An antibody Fv against a peptidase S24/S26A/S26B/S26C domain-containing protein

The target, a peptidase S24/S26A/S26B/S26C domain-containing protein from a Bacteroidales bacterium: MDKSYTVRYRSYLDKVKDDFKKGKTHRVLAKSNSMRPFIVGLRDELTLQQTNKQSFKKGSILLAELGGLNHVVHRLVNIEGKDLLLRSDANFDCTEMCKINDIIAEVVAVKRKGKIVRKGSFSWGYYRYLSYFIQAFNTMQM

The starting Fv, with its heavy chain (HC) and light chain (LC) each numbered sequentially: VH: DVQLKQSGSSLVQPSQSLSVTCTVSGFRLTFHNIHWVRQSPGKGLEWLGVINVEGPTAYNAAFISRLSITKDNSKSQVFFKMNSLQARDTAIYYCARLWSSESGGIRMDYWGQGTSVTVSS VL: DIQVTQTPSSLSASLGGKVTITCKTSQDVEDRLAWYQHKPGKGPRLLIHYASILAPGIPSRFSGSGSGRDYSFSISNLEPEDIATYYCLQKFGPHTFGGGTKLEIK

The two are predicted to dock like this:
């Protein structure tokens, strides 16, 4: 396999990792609606940061590499040892099981329609729980 | 080694409640949602609801007023309760772990053996 | 809840032939649609996930396609064991089965 061909496929991810080695964050356009209503694909910009111990808490939004060139940006909803469960905000039943070593980055800010929502803000917390209320809406109506 | 084992079949009087226990092995309820589905002669397959790994549930709107799904993670058990059964609720009730990954994770459904429920008229 | 209209409700076809079943959804389900085979006395069997991905162990004569609100499922080279009722399942929100298609082989 041509090494230049392989580098071309991974150049984006290598750029992200290189920024992290330099202590920088990396900004990227969201590609998917799987994290609606918080993150809207092709509209919202994500700020990626190198993971640390604080990144592996329930509610964190993580970029994971899931074999081959498959990547997801989903919410961490469970941790047991090194096993992680990531879930789509938009789809209650869309989950990915992975390992800590599969995690490339944490999303620490989302730019939405020109306004930045940072991890730790009230809006960040609001959107975390909004997905639960929307998905559980039928139960709450009774 | 993944297995979902359901409590046994029952004959139910009209207006009574149905309770089915789904005991799982080979995986953790903290990592997999559990769905409930029934098969009836009149309507075929119907999705009834799901309990999320974190505890929240979602229900088919037609059943929400009389359906309750709960679980005990430490016992690896999911509890299905449906109230006010009528003849039309005669069906086989299943718990299931459905394929949930879109990116190449676990690519299989796992179904319980089914619980046959007959509601006398 | 998302409505799913599955057609036809029944089919009769010859061995070795091909059949096609369709499901239309009331909104875009973003390819989150599965196809199931159901035979009396057995639990549902997953055939296709995410509109077009064959489940493990499913023969390639089963296929699925579509996007948005319109999905199709086909069986080619029909065999006697294909006698069953087939259902689609949308998995975008609270799940919804199609009404089913009973397949008979002449």
């Amino acid at each position: 396999m041509d090494k230049s061909y392989t580098v071309r496929y991974r150049s984006y991810l290598d750029k992200v990792k290189d920024d992290f080695k330099k202590g920088k964050t990396h900004r990227v356009l969201a590609k998917s609606n799987s994290m609606r209503p918080f993150i809207v694909g092709l509209r919202d910009e994500l700020t990626l940061q190198q993971t640390n111990k604080q990144s592996f808490k329930k509610g964190s939004i993580l970029l994971a590499e899931l074999g081959g060139l498959n990547h997801v940006v989903h919410r961490l909803v469970n941790i047991e040892g090194k096993d992680l469960l990531l879930r789509s905000d938009a789809n209650f039943d869309c989950t990915e099981m992975c390992k800590i070593n599969d995690i490339i980055a944490e999303v620490v800010a989302v730019k939405r329609k020109g306004k930045i929502v940072r991890k730790g803000s009230f809006s960040w917390g609001y959107y975390r729980y909004l997905s639960y209320f929307i998905q559980a809406f039928n139960t709450m109506q009774m | 080694d993944v297995q979902l084992k359901q409590s046994g079949s029952s004959l139910v009087q009209p207006s009574q409640s149905l309770s089915v226990t789904c005991t799982v092995s080979g995986f953790r309820l903290t990592f997999h949602n559990i769905h409930w589905v029934r098969q009836s002669p009149g309507k075929g397959l119907e999705w009834l609801g799901v309990i999320n790994v974190e505890g929240p549930t979602a229900y088919n709107a037609a059943f929400i007023s009389r359906l309750s799904i709960t679980k005990d993670n430490s016992k690896s058990q999911v509890f299905f309760k449906m109230n006010s059964l009528q003849a039309r609720d005669t069906a086989i009730y299943y718990c299931a772990r459905l394929w949930s990954s879109e990116s190449g994770g676990i690519r299989m459904d796992y179904w319980g053996q089914g619980t046959s429920v007959t509601v006398s008229s | 809840d998302i409505q799913v209209t599955q057609t036809p409700s029944s089919l009769s076809a010859s061995l070795g032939g091909k059949v096609t079943i369709t499901c239309k959804t009331s909104q875009d389900v973003e390819d989150r649609l599965a196809w199931y085979q159901h035979k009396p006395g057995k639990g549902p069997r997953l055939l296709i996930h995410y509109a077009s991905i064959l489940a493990p162990g499913i023969p390639s004569r089963f296929s699925g396609s579509g996007s948005g609100r319109d999905y199709s499922f086909s069986i080619s080279n029909l065999e006697p064991e294909d006698i069953a009722t087939y259902y689609c399942l949308q998995k975008f929100g609270p799940h919804t089965f199609g009404g089913g298609t009973k397949l008979e082989i002449k």

All structures and changes in binding described here are computed predictions, not measurements.

1. Under HC P56I, the predicted affinity moves downward from that of the starting Fv, which remains the working design. The proline, in CDR-H2, only grazes target Y132, whereas isoleucine packs against target F92 and Y132. That looks like a sensible hydrophobic match, and HC N33 also gains a hydrogen bond to the backbone of target D93. But the Fv shifts, the HC S103 backbone loses its hydrogen bond to target E96, and LC R32 comes off target N91. The local packing may cost more elsewhere than it returns.

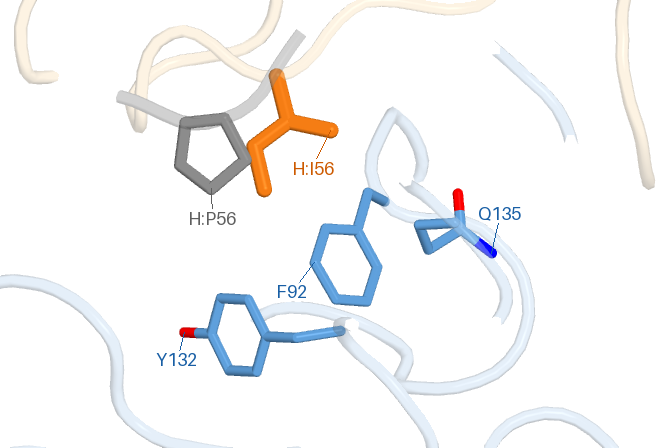
HC P56I, with the old side chain in gray, the new one in orange, and target F92, Y132 and Q135 in blue. In every panel, a dashed line is a polar contact in that particular model; some don't hold up in repeat predictions, and the text doesn't count them.

2. HC Y59H + HC S100Q is likely a wash for predicted binding, so neither substitution is kept. In CDR-H2, the tyrosine rests against target T139, while histidine only brushes target T139 and M142. In CDR-H3, glutamine preserves the main-chain hydrogen bond with target T95 but trades the serine's other bond to that residue for one to target D93. The pose moves, taking HC E54 away from target Y132 and LC R32 away from target N91. Gains and losses may cancel, though the two substitutions cannot be judged separately.

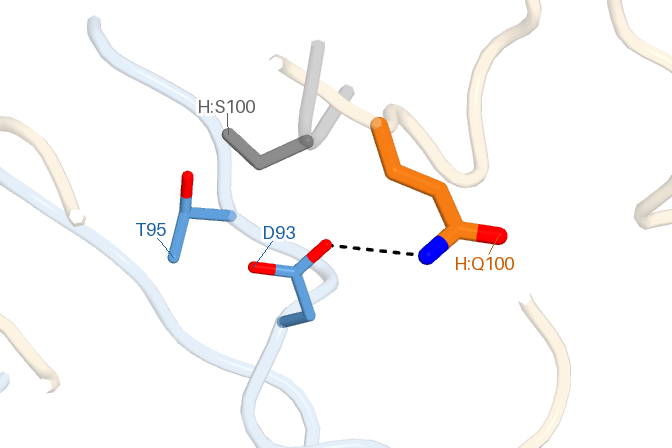
HC S100Q beside target D93 and T95.

3. Following HC L98I, the modelled complex shows impaired binding, and leucine stays. This CDR-H3 residue has no persistent contact with the target, and isoleucine only just reaches target D93. The Fv settles differently, bringing HC A58 onto target T139 and HC E102 onto target S34. In exchange, hydrogen bonds from HC S100 to target T95 and from the HC S103 backbone to target N70 disappear, as does LC R32 packing against target N91. Moving the side-chain branch closer to the backbone may disturb the base of the loop.

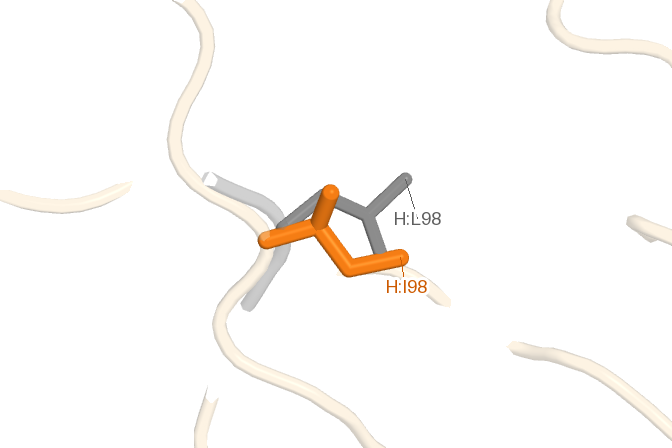
HC L98I, with no target residue near enough to be drawn.

4. The predicted verdict on HC P56N is reduced binding, and the mutant is set aside. Where proline lightly touches target Y132, asparagine makes glancing contact with target F92 and Y132, and nearby HC A58 gains packing against target F92. These contacts do not explain the decline. Since both a hydrophobic and a polar replacement fare worse, the proline's restraint on the backbone may be what matters.

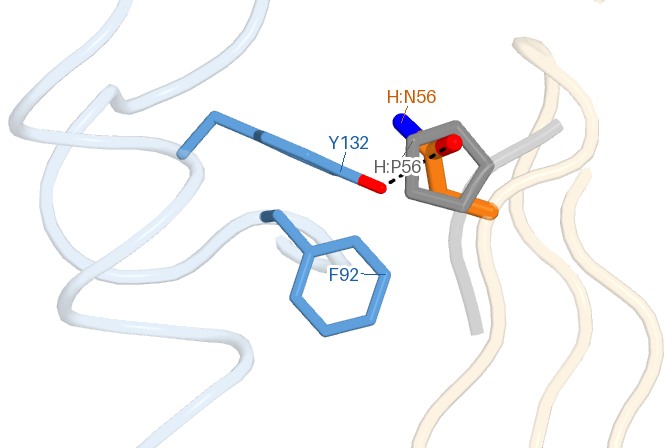
HC P56N near target F92 and Y132.

5. As for HC P56G, this mutant is expected to bind more loosely than the working design and is dropped. Glycine gives up even the proline's light contact with target Y132. Further away, HC N33 and HC H35 lose their hydrogen bonds to the side chain of target D93, although HC N33 now packs against that residue and bonds to its backbone. The HC S103 backbone also lets go of target N70. A more flexible CDR-H2 could unsettle its neighbors, which again fits a structural role for proline.

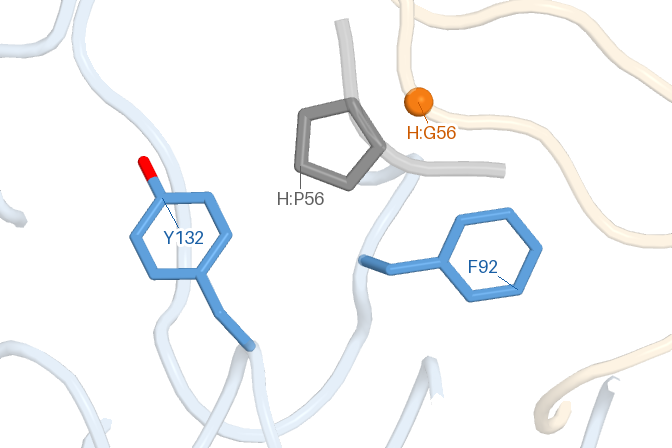
HC P56G alongside target F92 and Y132.

6. HC M108F improves predicted binding, and this mutant becomes the working design. Neither methionine nor phenylalanine makes a lasting contact with the target from this position near the end of CDR-H3. The one change elsewhere is that LC R32 no longer packs against target N91, so the contacts do not account for the gain. Perhaps the larger, more rigid aromatic side chain supports the loop better from within the Fv.

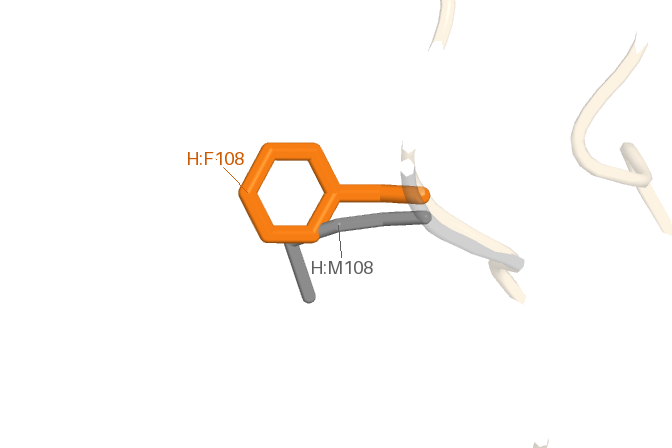
HC M108F, with no target residue within drawing distance.

7. Under HC S101G, the computed affinity falls below that of the new working design, so serine is retained. It hydrogen-bonds from CDR-H3 to target E96, whereas glycine merely skims target T95, E96 and M97. The pose changes, and hydrogen bonds are lost between HC N33 and the target F92 backbone, between HC H35 and target D93, and between the main chains of HC S100 and target T95. A hydroxyl is a good partner for a carboxylate, and removing it while freeing the backbone plausibly loosens the whole segment.

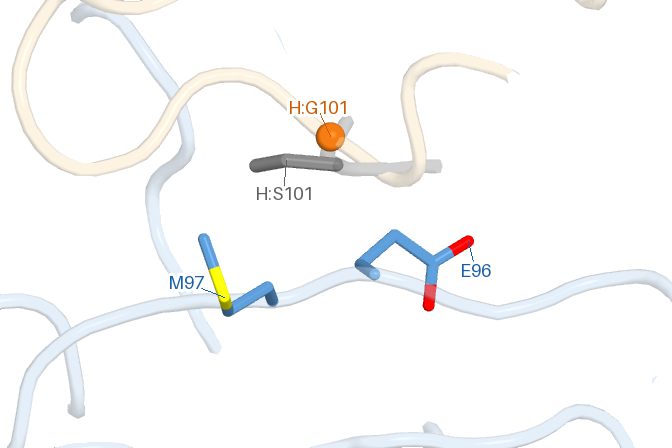
HC S101G near target E96 and M97, with the old binder superposed on the new pose.

8. HC T30N + HC I106T is likely a setback for modelled binding, and the pair is not carried forward. In CDR-H1, asparagine reproduces the threonine's backbone hydrogen bond to target N78 and its hydrogen bond to target E80. In CDR-H3, isoleucine lies against target M97, while the smaller, more polar threonine holds no stable contact. Losing that hydrophobic packing is a plausible cause, but neither substitution is tested alone.

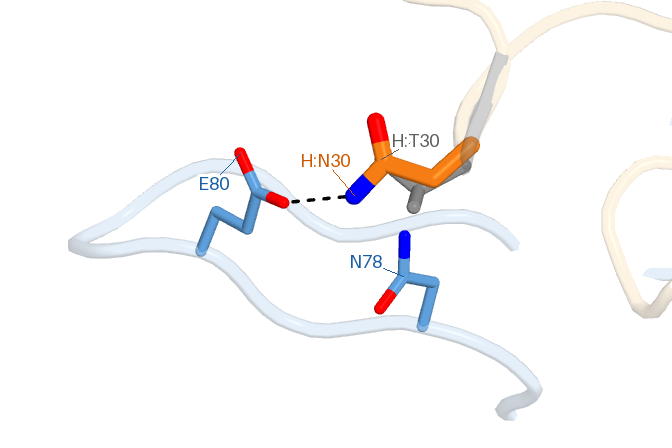
HC T30N beside target N78 and E80.

9. Following HC S101T, the complex is predicted to show impaired binding, leaving the working design unchanged. Threonine still has a hydroxyl, yet it fails to make the serine's hydrogen bond to target E96 and only brushes target T95. The main-chain bond between HC S100 and target T95 goes too, and HC Y59 and HC I64 stop packing against target T139. Taken with the glycine mutant, this suggests that the site needs a well-placed hydroxyl, which threonine's extra methyl may turn aside.

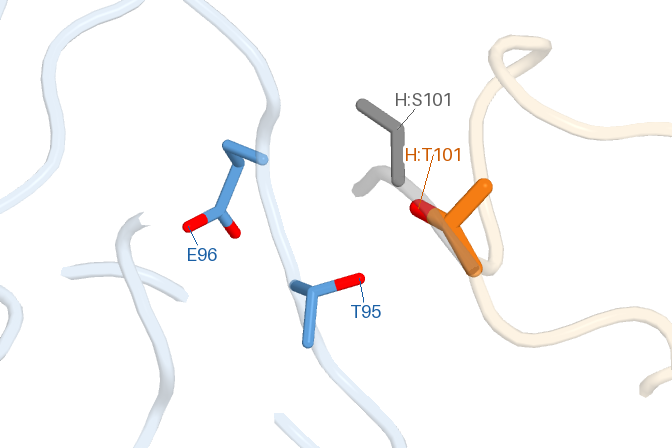
HC S101T next to target T95 and E96.

10. The computed verdict on HC N33E + HC T57R is greatly reduced binding, and both are discarded. In the working design, HC N33 in CDR-H1 hydrogen-bonds to the backbone of target F92, while HC T57 in CDR-H2 grazes target Q135 and T139. The mutant cannot be placed reliably on the target, so there are no new contacts to interpret. Glutamate close to target D93 could be repelled by the like charge, but the bulky arginine may also contribute.

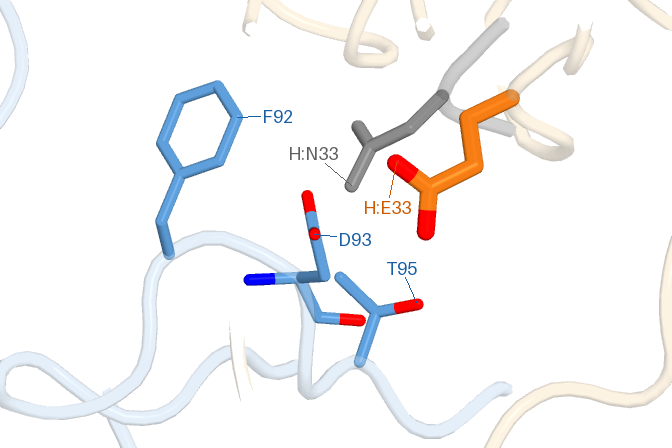
HC N33E with target F92, D93 and T95.

11. As for HC P56I, now in the HC M108F background, the mutant is predicted to bind more loosely, and proline stays. Isoleucine again packs against target F92 and Y132, where proline only skims these residues and target Q135. HC N33 and HC S100 gain hydrogen bonds to the target D93 backbone. However, target F92 loses its backbone bond to HC N33 and its packing with HC N52, and HC H35 loses its bond to target D93. In either background, the added packing seems to come at the expense of established contacts.

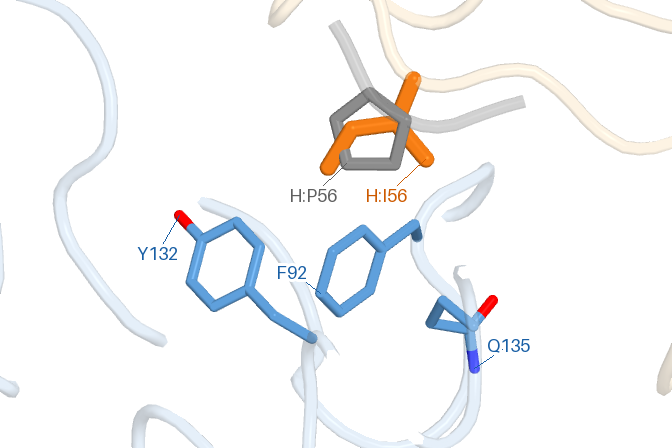
HC P56I near target F92, Y132 and Q135.

12. HC R28E weakens predicted binding and is not kept. The CDR-H1 arginine forms salt bridges with target E80 and D83, whereas glutamate finds no steady partner. The other contacts hold, so the simplest reading is electrostatic: the substitution removes a complementary positive charge and puts a negative one beside an acidic patch.

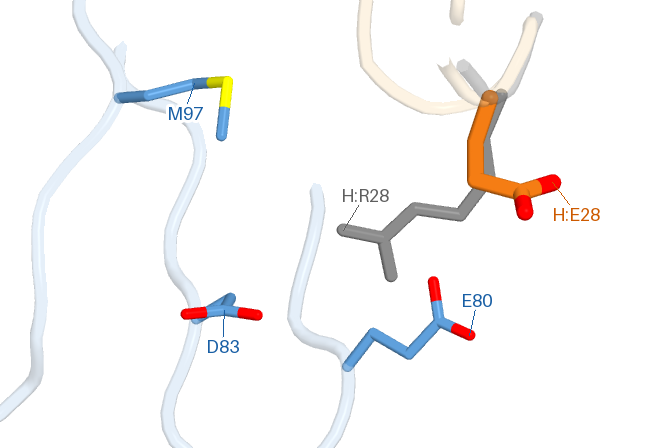
HC R28E with target E80, D83 and M97.

13. Under HC F31L, the predicted affinity drops sharply, and the working design keeps phenylalanine. Its ring extends from CDR-H1 across target N78, E80, D83, L84, L85 and M97, while leucine reaches only target N78, E80 and M97. The Fv repositions, losing the HC R28 salt bridge to target D83, the HC H35 hydrogen bond to target D93 and the HC S100 main-chain bond to target T95. New packing of HC H35 and HC V50 against target D93, and of HC P56 against target F92, does not compensate. This surface appears to need the breadth of the ring as well as its hydrophobicity.

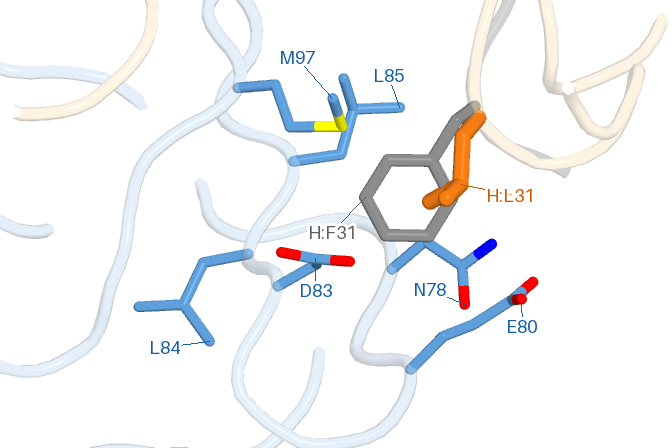
HC F31L among target N78, E80, D83, L84, L85 and M97.

14. HC A58P + LC P94L is likely an improvement in computed binding, and both substitutions enter the working design. In CDR-H2, the new proline only grazes target Q135, as alanine does. In CDR-L3, leucine packs against target T139, replacing the old proline's faint contact with target N138. The pose adjusts so that the HC E54 backbone hydrogen-bonds to target R87 and HC P56 packs against target F92 and A136. Proline may stiffen CDR-H2 while leucine extends the light chain's reach, but the gain can only be assigned to the pair.

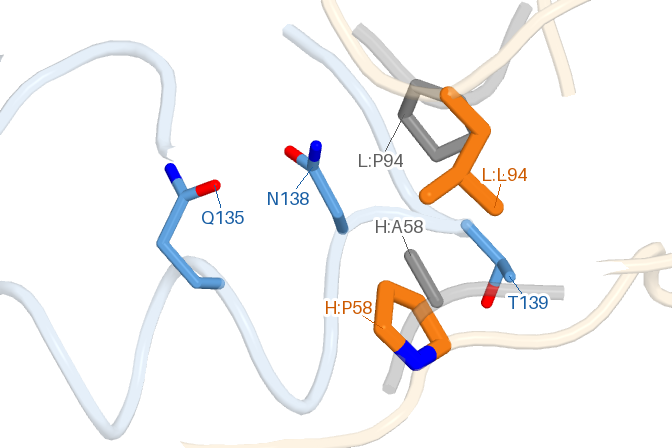
LC P94L and HC A58P with target Q135, N138 and T139.

The best design overall carries HC A58P + HC M108F + LC P94L. It has a confidently modelled interface and is predicted to bind better than the starting Fv.

Its sequence: VH: DVQLKQSGSSLVQPSQSLSVTCTVSGFRLTFHNIHWVRQSPGKGLEWLGVINVEGPTPYNAAFISRLSITKDNSKSQVFFKMNSLQARDTAIYYCARLWSSESGGIRFDYWGQGTSVTVSS VL: DIQVTQTPSSLSASLGGKVTITCKTSQDVEDRLAWYQHKPGKGPRLLIHYASILAPGIPSRFSGSGSGRDYSFSISNLEPEDIATYYCLQKFGLHTFGGGTKLEIK

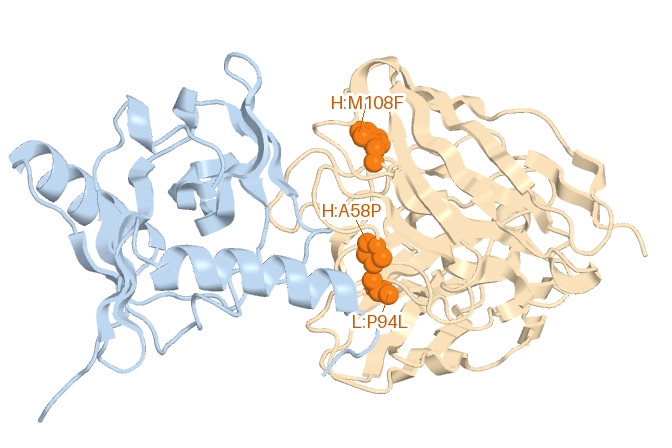
The whole final complex, with the target in pale blue, the binder in pale orange, and side chains that differ from the start as orange spheres.

Against this target, the predictions favor a broad aromatic side chain at HC 31, lying across the target's strands, and a positive charge at HC 28 facing target E80 and D83. Neutral hydrogen-bonding residues, HC N33 and HC H35, suit the target F92 backbone and D93, while acidic HC E54 pairs with target R87 and Y132. In CDR-H3, HC S100 bonds to target T95. Serine is also preferred to glycine or threonine at HC 101, although its bond to target E96 is not among the final contacts.

The predictions also favor residues that may shape the loops or add packing at the edge: proline at HC 56, phenylalanine at HC 108, and proline at HC 58 together with leucine at LC 94. They argue against shrinking HC F31, reversing the charge of HC R28, replacing HC P56 and putting isoleucine at HC 98, as well as against the pairs HC N33E + HC T57R and HC T30N + HC I106T. Extra local packing seems a poor trade when it disturbs the hydrogen bonds along target F92 to E96.